Student: The target is a glutaredoxin from Betaproteobacteria, with this sequence: MTALPGRHLTLYSRAWCHLCEQMRDALEPLMREFGATLEVIDVDADPALVALYDELVPVLVCEGVELCHYRLDAERVRAALVRPRA

The starting binder is an antibody Fv, numbered sequentially along each chain: VH: QVQLVQSGGEVKKPGASVKVSCKASGYTFTNYIMSWVRQAPGQGLEWMGWINTYNGTAKYAQKVQGRVSMTIDTHTSTANMELRSLRSDDTAVYYCAKFGKLISSSDSDGNKSVWGQGTTVTVSS VL: DVVMTQSPLSLPVTLGQPASISCRSSQSLLRSNGNNLLSWFQQRPGQSPRRLIYKGSDRDSGVPDRFSGSGSGTDFTLKISRVEAEDVGVYYCMQSRKSPATFGGGTKVEIK

This is the structural model for those sequences.
Amino acid sequence: MTALPGRHLTLYSRAWCHLCEQMRDALEPLMREFGATLEVIDVDADPALVALYDELVPVLVCEGVELCHYRLDAERVRAALVRPRA
Amino acid sequence: QVQLVQSGGEVKKPGASVKVSCKASGYTFTNYIMSWVRQAPGQGLEWMGWINTYNGTAKYAQKVQGRVSMTIDTHTSTANMELRSLRSDDTAVYYCAKFGKLISSSDSDGNKSVWGQGTTVTVSS
Amino acid sequence: DVVMTQSPLSLPVTLGQPASISCRSSQSLLRSNGNNLLSWFQQRPGQSPRRLIYKGSDRDSGVPDRFSGSGSGTDFTLKISRVEAEDVGVYYCMQSRKSPATFGGGTKVEIK
Repeated sequence: MTALPGRHLTLYSRAWCHLCEQMRDALEPLMREFGATLEVIDVDADPALVALYDELVPVLVCEGVELCHYRLDAERVRAALVRPRA
Repeated sequence: QVQLVQSGGEVKKPGASVKVSCKASGYTFTNYIMSWVRQAPGQGLEWMGWINTYNGTAKYAQKVQGRVSMTIDTHTSTANMELRSLRSDDTAVYYCAKFGKLISSSDSDGNKSVWGQGTTVTVSS
Repeated sequence: DVVMTQSPLSLPVTLGQPASISCRSSQSLLRSNGNNLLSWFQQRPGQSPRRLIYKGSDRDSGVPDRFSGSGSGTDFTLKISRVEAEDVGVYYCMQSRKSPATFGGGTKVEIK
């Protein structure tokens, strides 16, 4: 078993996006700190994702809930990664 | 196997409403956006809207805004589309389609675009 | 709305021969990052549509390599290098660059 339970983030991104690169860079130490995983999804590959996220990219999501977009909100990300389970 | 099964065809009068259901199986329903597309007889395809299956938030095409509601039932893995105040030009085959990964998963077959079989709605006086 | 125009409307083909379908958009589908937000769908007789190509030229999973997409901006082409009997159906282009996403009118491919 290589991934921590319930600690998976999704980053909606696109190629040639400086804000997207900045968010990934800022995320990397947080992901390592909590042993979490990140999946990066190219919104341009999917018409539904373009419809939802086009001008919002980058968008960071955990368990279907948006944590932040454009710039990393480290407090919200930390809260999501340590959030107790019900 | 990934599958979307839609409710049966319906004949309606102008002014009525129709509800088309779409039941998903073979993948985690809440991991992917559900889309609705229609195809009028002899015409091309037209997107009607999208629904986030995790939180139930929908976005509708402007042409049908105000007449359409898209909902989900995660218990039964079912998406529903209701179109109200029907007109004769709403006659079409209505499709649900699985697009847009919402939650990363290891499901190997969940990445393919999958469409339901279609539901024929006929609006006639 | 972005208007998508396909040609020809009907395309009779001979098995084993190449086929080419054209799609033109009323506005550029090229995003500043170099992506063309253009997809191609196939609808076989009596079946639901299936995506073949996205971003102008990328093949979707499981799509045979005899299908290829090319073009940029406003002019796009879907090619079938060698038509097989299972390729009969209607082919649609679709743009997702501007809301709402819109489809072309379709090109019906038939075997002679």

Where does it sit?

Tutor: On a helical stretch of the target running roughly from D44 to Y53, and on the neighboring strands and loops. Acidic target residues such as E39, D42, D44 and D46 surround a nonpolar patch of P47, A48, V50 and L52. The structures here are predicted, and every effect on binding is a judgment drawn from a model's rating of the interface, with nothing measured.

Student: What does heavy I33->V do?

Tutor: It is computed to be neutral. This CDR-H1 isoleucine rests against target A48 and L52. Valine, one carbon smaller, reaches only A48, so the L52 contact seems dispensable here. The starting design remains the current lead.

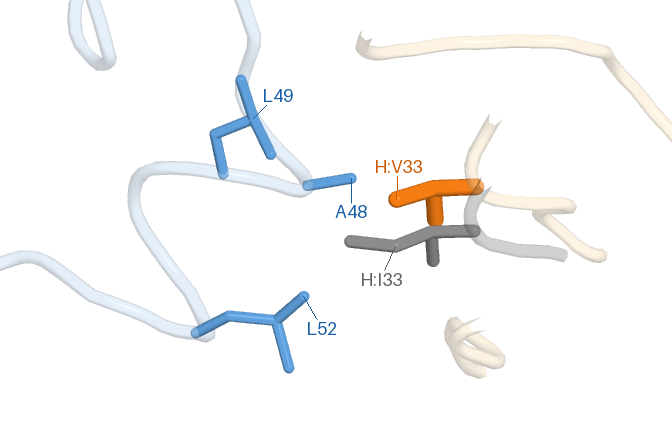
Heavy I33->V near target A48, L49 and L52, with the old side chain gray, the new one orange and the target's residues blue. In every panel, a dashed line is a polar contact in that particular model; a bond that most other predictions lack is treated as absent in the text.

Student: What about heavy K101->D / light S96->E?

Tutor: That pair is computed to be unfavorable. Heavy K101, in CDR-H3, forms a salt bridge with target E39 and lies against I41, while light S96, in CDR-L3, touches target P47. The variant cannot be placed reliably. Bringing two carboxylates to an acidic surface plausibly causes repulsion, but neither change can be blamed individually.

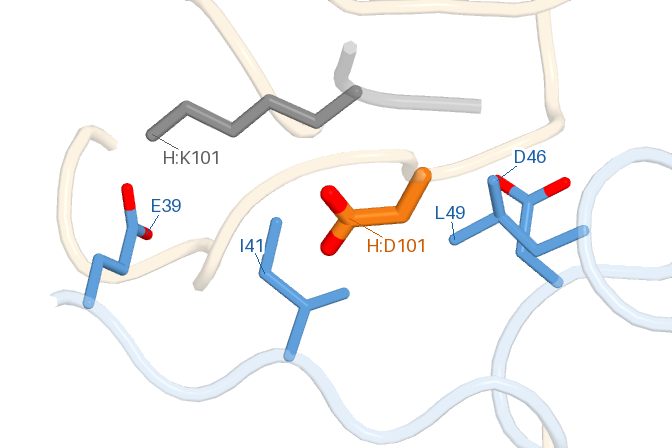
Heavy K101->D laid onto the earlier pose, with target E39, I41, D46 and L49.

Student: And light R31->W?

Tutor: It is computed to be unfavorable. This CDR-L1 arginine makes salt bridges with target D44 and D54, despite sitting near the like charge of target R14. With tryptophan, no dependable pose emerges. I infer that a bulky, uncharged ring is a poor substitute for a flexible cation between those acids.

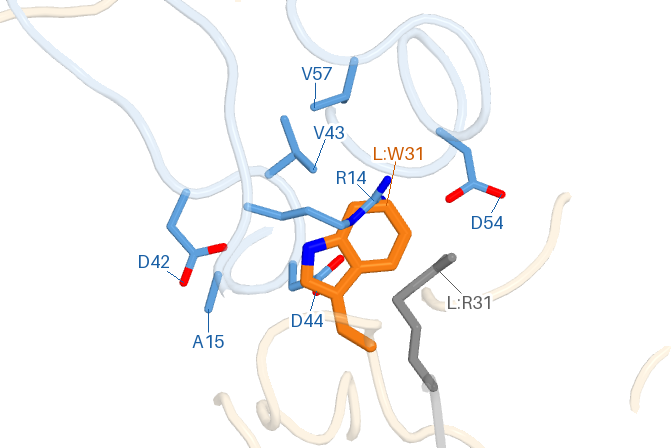
Light R31->W laid onto the earlier pose, with target residues including R14, D44 and D54.

Student: How does heavy F99->P / light L37->M fare?

Tutor: The computed effect is unfavorable. Heavy F99, in CDR-H3, leans on target D46, and light L37, in CDR-L1, on target D44 and V50. The new arrangement is too uncertain to read. Proline removes the ring and constrains the backbone, and methionine swaps a branched shape for a floppier one, so either could contribute.

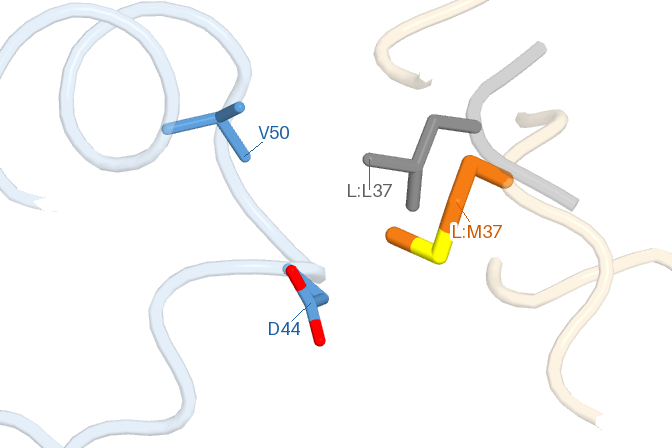
Light L37->M with target D44 and V50.

Student: Suppose the only change is light L37->A.

Tutor: That is computed to be unfavorable, and the prediction settles on no clear placement. Alanine is probably too short to fill the space leucine occupies against target D44 and V50. As a single change, it points to leucine's bulk being useful.

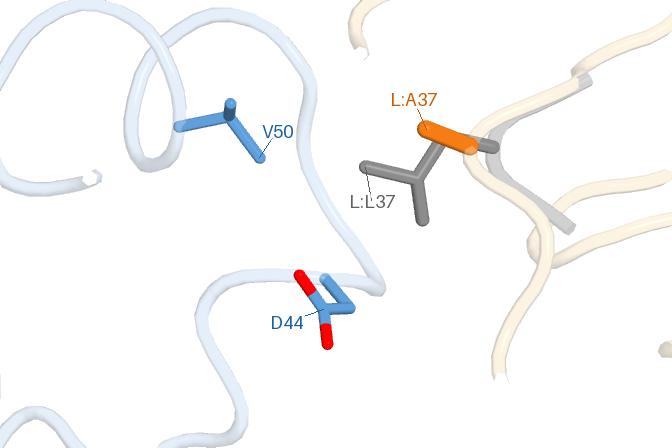
Light L37->A with target D44 and V50.

Student: What happens with light N35->I?

Tutor: It comes out neutral in the computation. The CDR-L1 asparagine hydrogen-bonds to target D44, whereas isoleucine can only sit against it. Light R31 also loses its salt bridge to D44. The contacts don't explain why these losses cost nothing evident. The change is not kept.

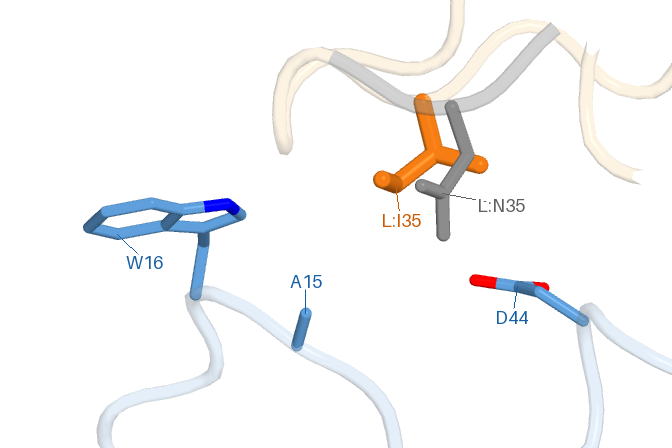
Light N35->I with target A15, W16 and D44.

Student: And heavy F99->K?

Tutor: This variant is computed to be unfavorable. Phenylalanine lies against target D46, so a lysine might seem a natural partner, yet the complex no longer has a trustworthy pose. The position may need the ring's shape and packing more than an opposite charge.

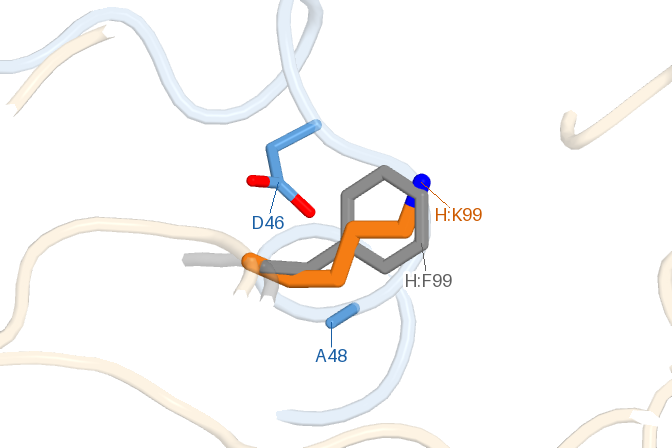
Heavy F99->K with target D46 and A48.

Student: What does light Y54->I do?

Tutor: The computed effect is about nil. Tyrosine and isoleucine both cover target A45 from this framework position, suggesting that either nonpolar surface serves. Light R51 loses its hydrogen bond to the target A45 backbone, and heavy S104 its contact with target H8. The current lead stays.

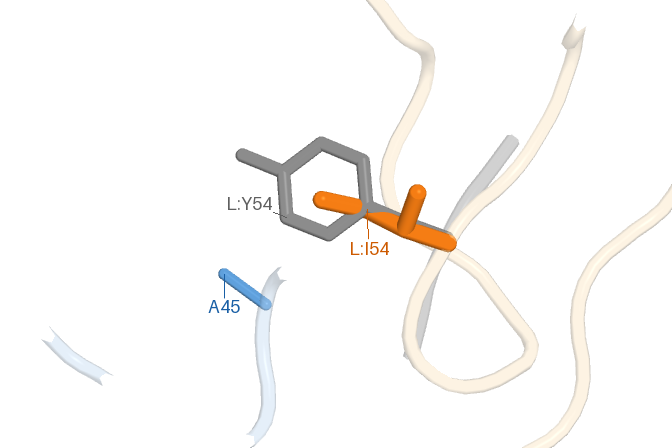
Light Y54->I with target A45.

Student: How about heavy W50->Y / light R31->W?

Tutor: Together they are computed to be unfavorable, with no reliable structure to inspect. Heavy W50, in CDR-H2, spans target P47, A48 and A51, and tyrosine offers a smaller ring. But light R31->W, which removes two salt bridges, is unfavorable by itself, so we learn little about the tyrosine.

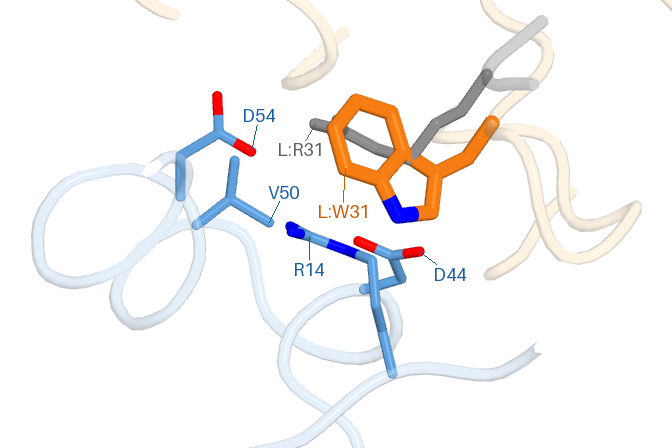
Light R31->W laid onto the earlier pose, with target R14, D44, V50 and D54.

Student: And light S96->Y?

Tutor: It is computed to be favorable, and the variant becomes the current lead. Serine touches only target P47. Tyrosine reaches across target D46, P47 and V50 and hydrogen-bonds to the backbone of D44. The likely advantage is a ring that covers the nonpolar patch while its hydroxyl finds a polar partner.

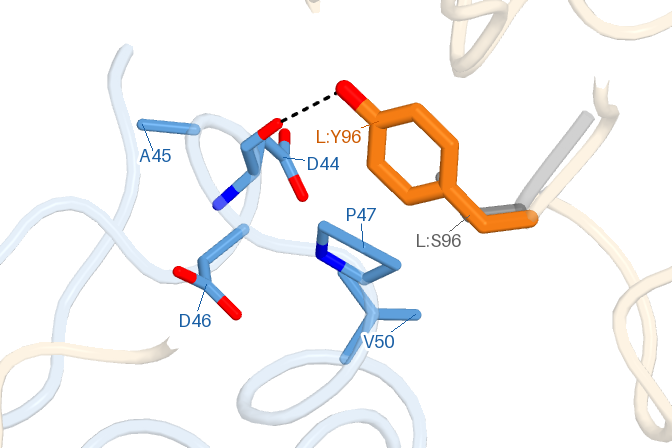
Light S96->Y with target D44, A45, D46, P47 and V50.

Student: On that background, what does heavy F99->Y / light L37->S do?

Tutor: The pair is computed to be strongly unfavorable. In the current lead, heavy F99 meets target P47 and light L37 meets target D44 and V50, but the variant has no well-defined pose. Shrinking light L37 may leave a gap, as suspected for alanine. The added hydroxyl at heavy 99 could also hurt, and the two effects can't be separated.

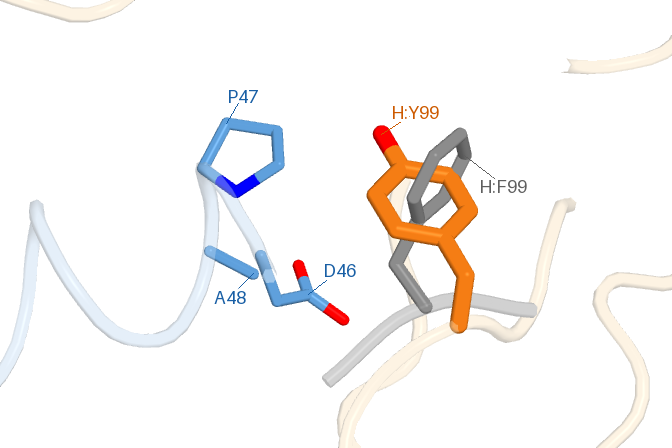
Heavy F99->Y with target D46, P47 and A48.

Student: What about heavy T30->Y / heavy N111->Y?

Tutor: This combination is computed to be favorable, and both changes enter the current lead. Neither original residue has a consistent target contact. Heavy Y30, in CDR-H1, now lies against target E63, and heavy Y111, in CDR-H3, just grazes target E39. Meanwhile heavy K59 loses its hydrogen bond to the target A51 backbone, and heavy S104 stops packing against E39. The larger rings may extend the interface, though neither earns separate credit.

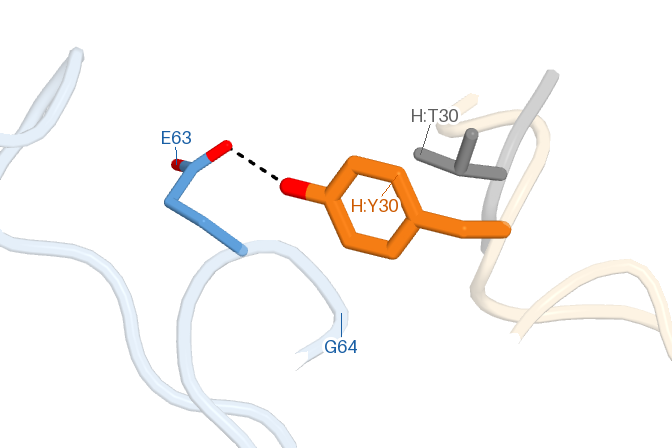
Heavy T30->Y with target E63 and G64, the old binder laid onto the new pose.

Student: And heavy T53->L?

Tutor: The computed effect is favorable, so the leucine is carried forward. Neither residue at this CDR-H2 position holds a contact with the target, but the pose shifts. Heavy Y30 gains packing on target E39 and I41, heavy N31 gains a hydrogen bond to target D46, and heavy I33 loses touch with target L49. The benefit appears indirect, perhaps through how the loops sit together.

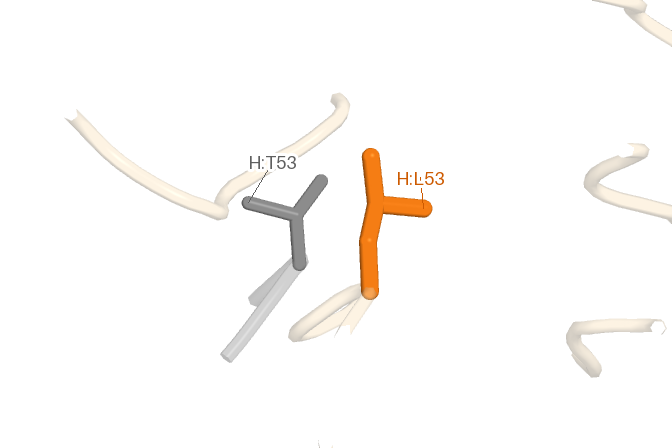
Heavy T53->L, with no target residue close enough to be drawn.

Student: How does heavy W50->V / heavy N52->D compare?

Tutor: It is computed to be neutral. Heavy W50 now touches only target A48, and valine meets both A48 and L52. The new CDR-H2 aspartate hydrogen-bonds to target Y53, where asparagine has no lasting contact. Heavy I33 regains target L49, but heavy N31 loses it, and heavy Y32 comes away from target Y12 and V61. Gains and losses may cancel, and neither change is kept.

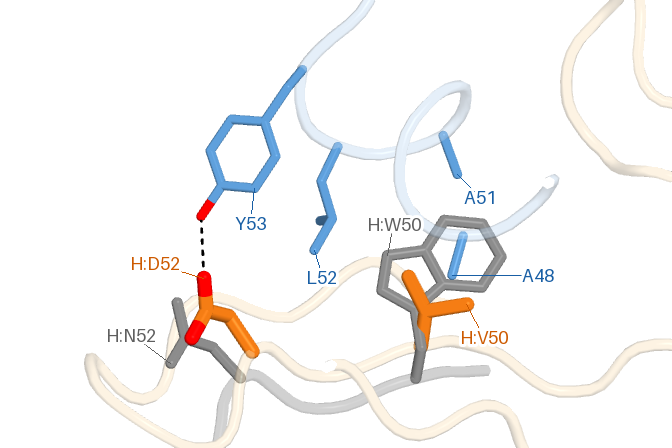
Heavy W50->V / heavy N52->D with target A48, A51, L52 and Y53.

Student: What does light Y96->I do?

Tutor: That change is computed to be unfavorable. Isoleucine still contacts target P47 and V50, and touches D46, but it cannot make tyrosine's hydrogen bond to the D44 backbone. Heavy K101 also loses its salt bridge with target E39, and heavy N31 its contact with target L49. Since tyrosine outdoes both serine and isoleucine, I infer that reach and a polar tip matter together.

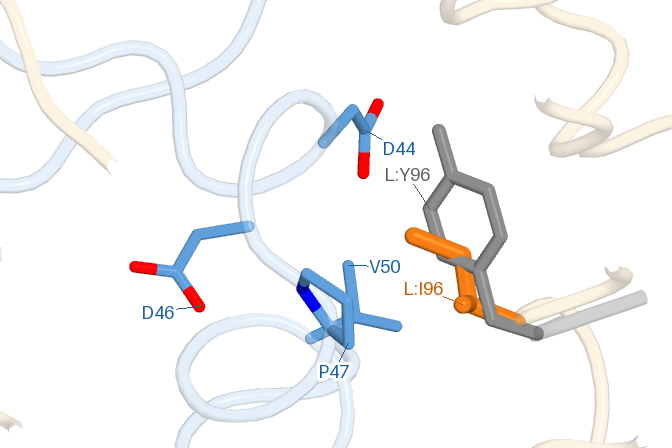
Light Y96->I with target D44, D46, P47 and V50.

Student: And heavy W50->V alone?

Tutor: Its computed effect is neutral, so tryptophan stays. Valine again meets target A48 and L52. Heavy I33 picks up target L49 and heavy K59 bonds to the target A51 backbone, while heavy Y32 loses target Y12 and V61 and heavy Y54 loses target E63. A large ring seems optional here, and the earlier aspartate at heavy 52 apparently adds little.

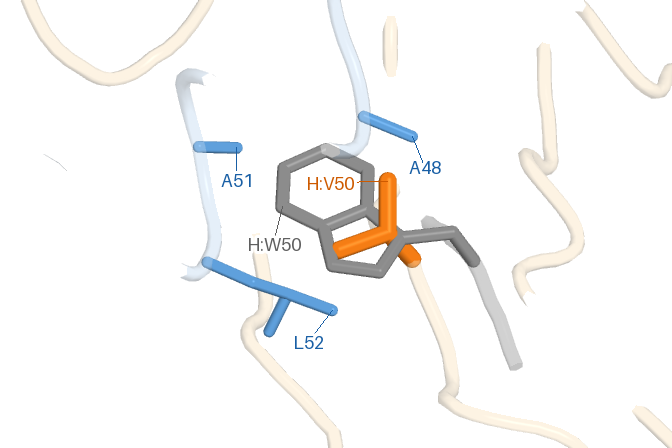
Heavy W50->V with target A48, A51 and L52.

Student: What about heavy N31->G?

Tutor: It is computed to make little difference. This CDR-H1 asparagine hydrogen-bonds to target D46 and touches L49, and glycine keeps neither contact. That cautions against crediting this hydrogen bond for the gain from heavy T53->L. The current lead is unchanged.

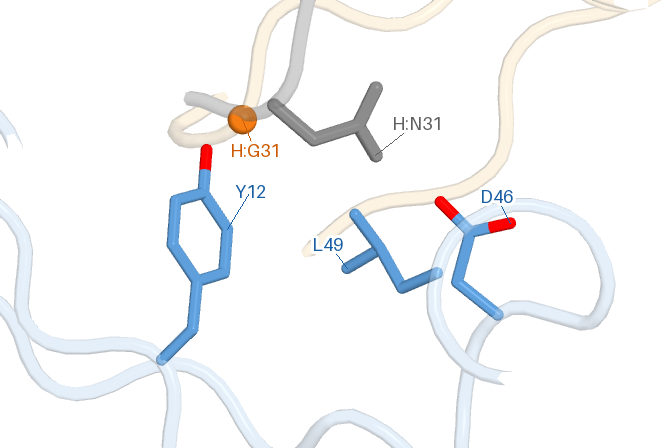
Heavy N31->G with target Y12, D46 and L49.

Student: And heavy N55->S?

Tutor: This is computed to be neutral and is not adopted. Neither small polar residue engages the target steadily from this CDR-H2 position. Heavy Y32 loses its contacts with target Y12 and V61, again without evident cost.

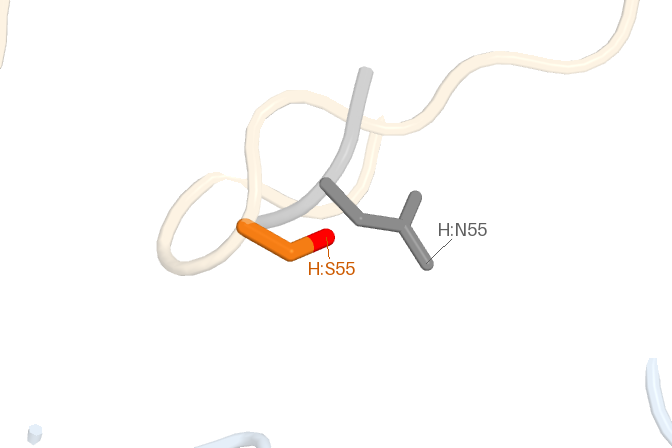
Heavy N55->S, with no target residue close enough to be drawn.

Student: Which design is best overall?

Tutor: The one carrying light S96->Y / heavy T30->Y / heavy N111->Y / heavy T53->L. It is computed to be far more favorable than the start, although its predicted interface is only moderately certain. Its sequence is: VH: QVQLVQSGGEVKKPGASVKVSCKASGYTFYNYIMSWVRQAPGQGLEWMGWINLYNGTAKYAQKVQGRVSMTIDTHTSTANMELRSLRSDDTAVYYCAKFGKLISSSDSDGYKSVWGQGTTVTVSS VL: DVVMTQSPLSLPVTLGQPASISCRSSQSLLRSNGNNLLSWFQQRPGQSPRRLIYKGSDRDSGVPDRFSGSGSGTDFTLKISRVEAEDVGVYYCMQYRKSPATFGGGTKVEIK

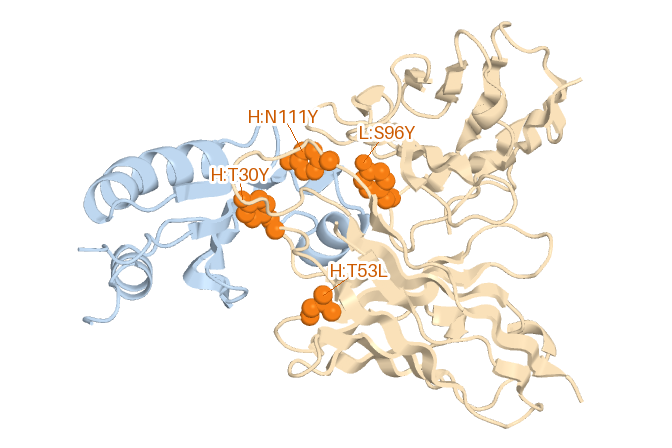
The final complex, with the target pale blue, the binder pale orange and the side chains that differ from the start as orange spheres.

Student: So what does this target want from a binder?

Tutor: The predictions favor close packing around target P47 and V50. That means a tyrosine at light 96, which also bonds to the target D44 backbone, a leucine's bulk at light 37, and phenylalanine at heavy 99. They favor keeping positive side chains by the surrounding acids. The clearest case is light R31, which pairs with target E55 in the final model, where heavy K101 also pairs with target E39 and light K55 with target D42.

Tyrosines at heavy 30 and 111 are favored as a pair, ending up against target E39 and I41, and target D42 and A45, respectively. Leucine at heavy 53 seems to help indirectly. Heavy 31, 33, 50 and 55 and light 35 and 54 tolerate the substitutions tried.

The predictions argue against shrinking light L37, putting tryptophan at light 31 or lysine at heavy 99, and trading light Y96 for isoleucine. Acids at heavy 101 and light 96 together also look best avoided on this already acidic face.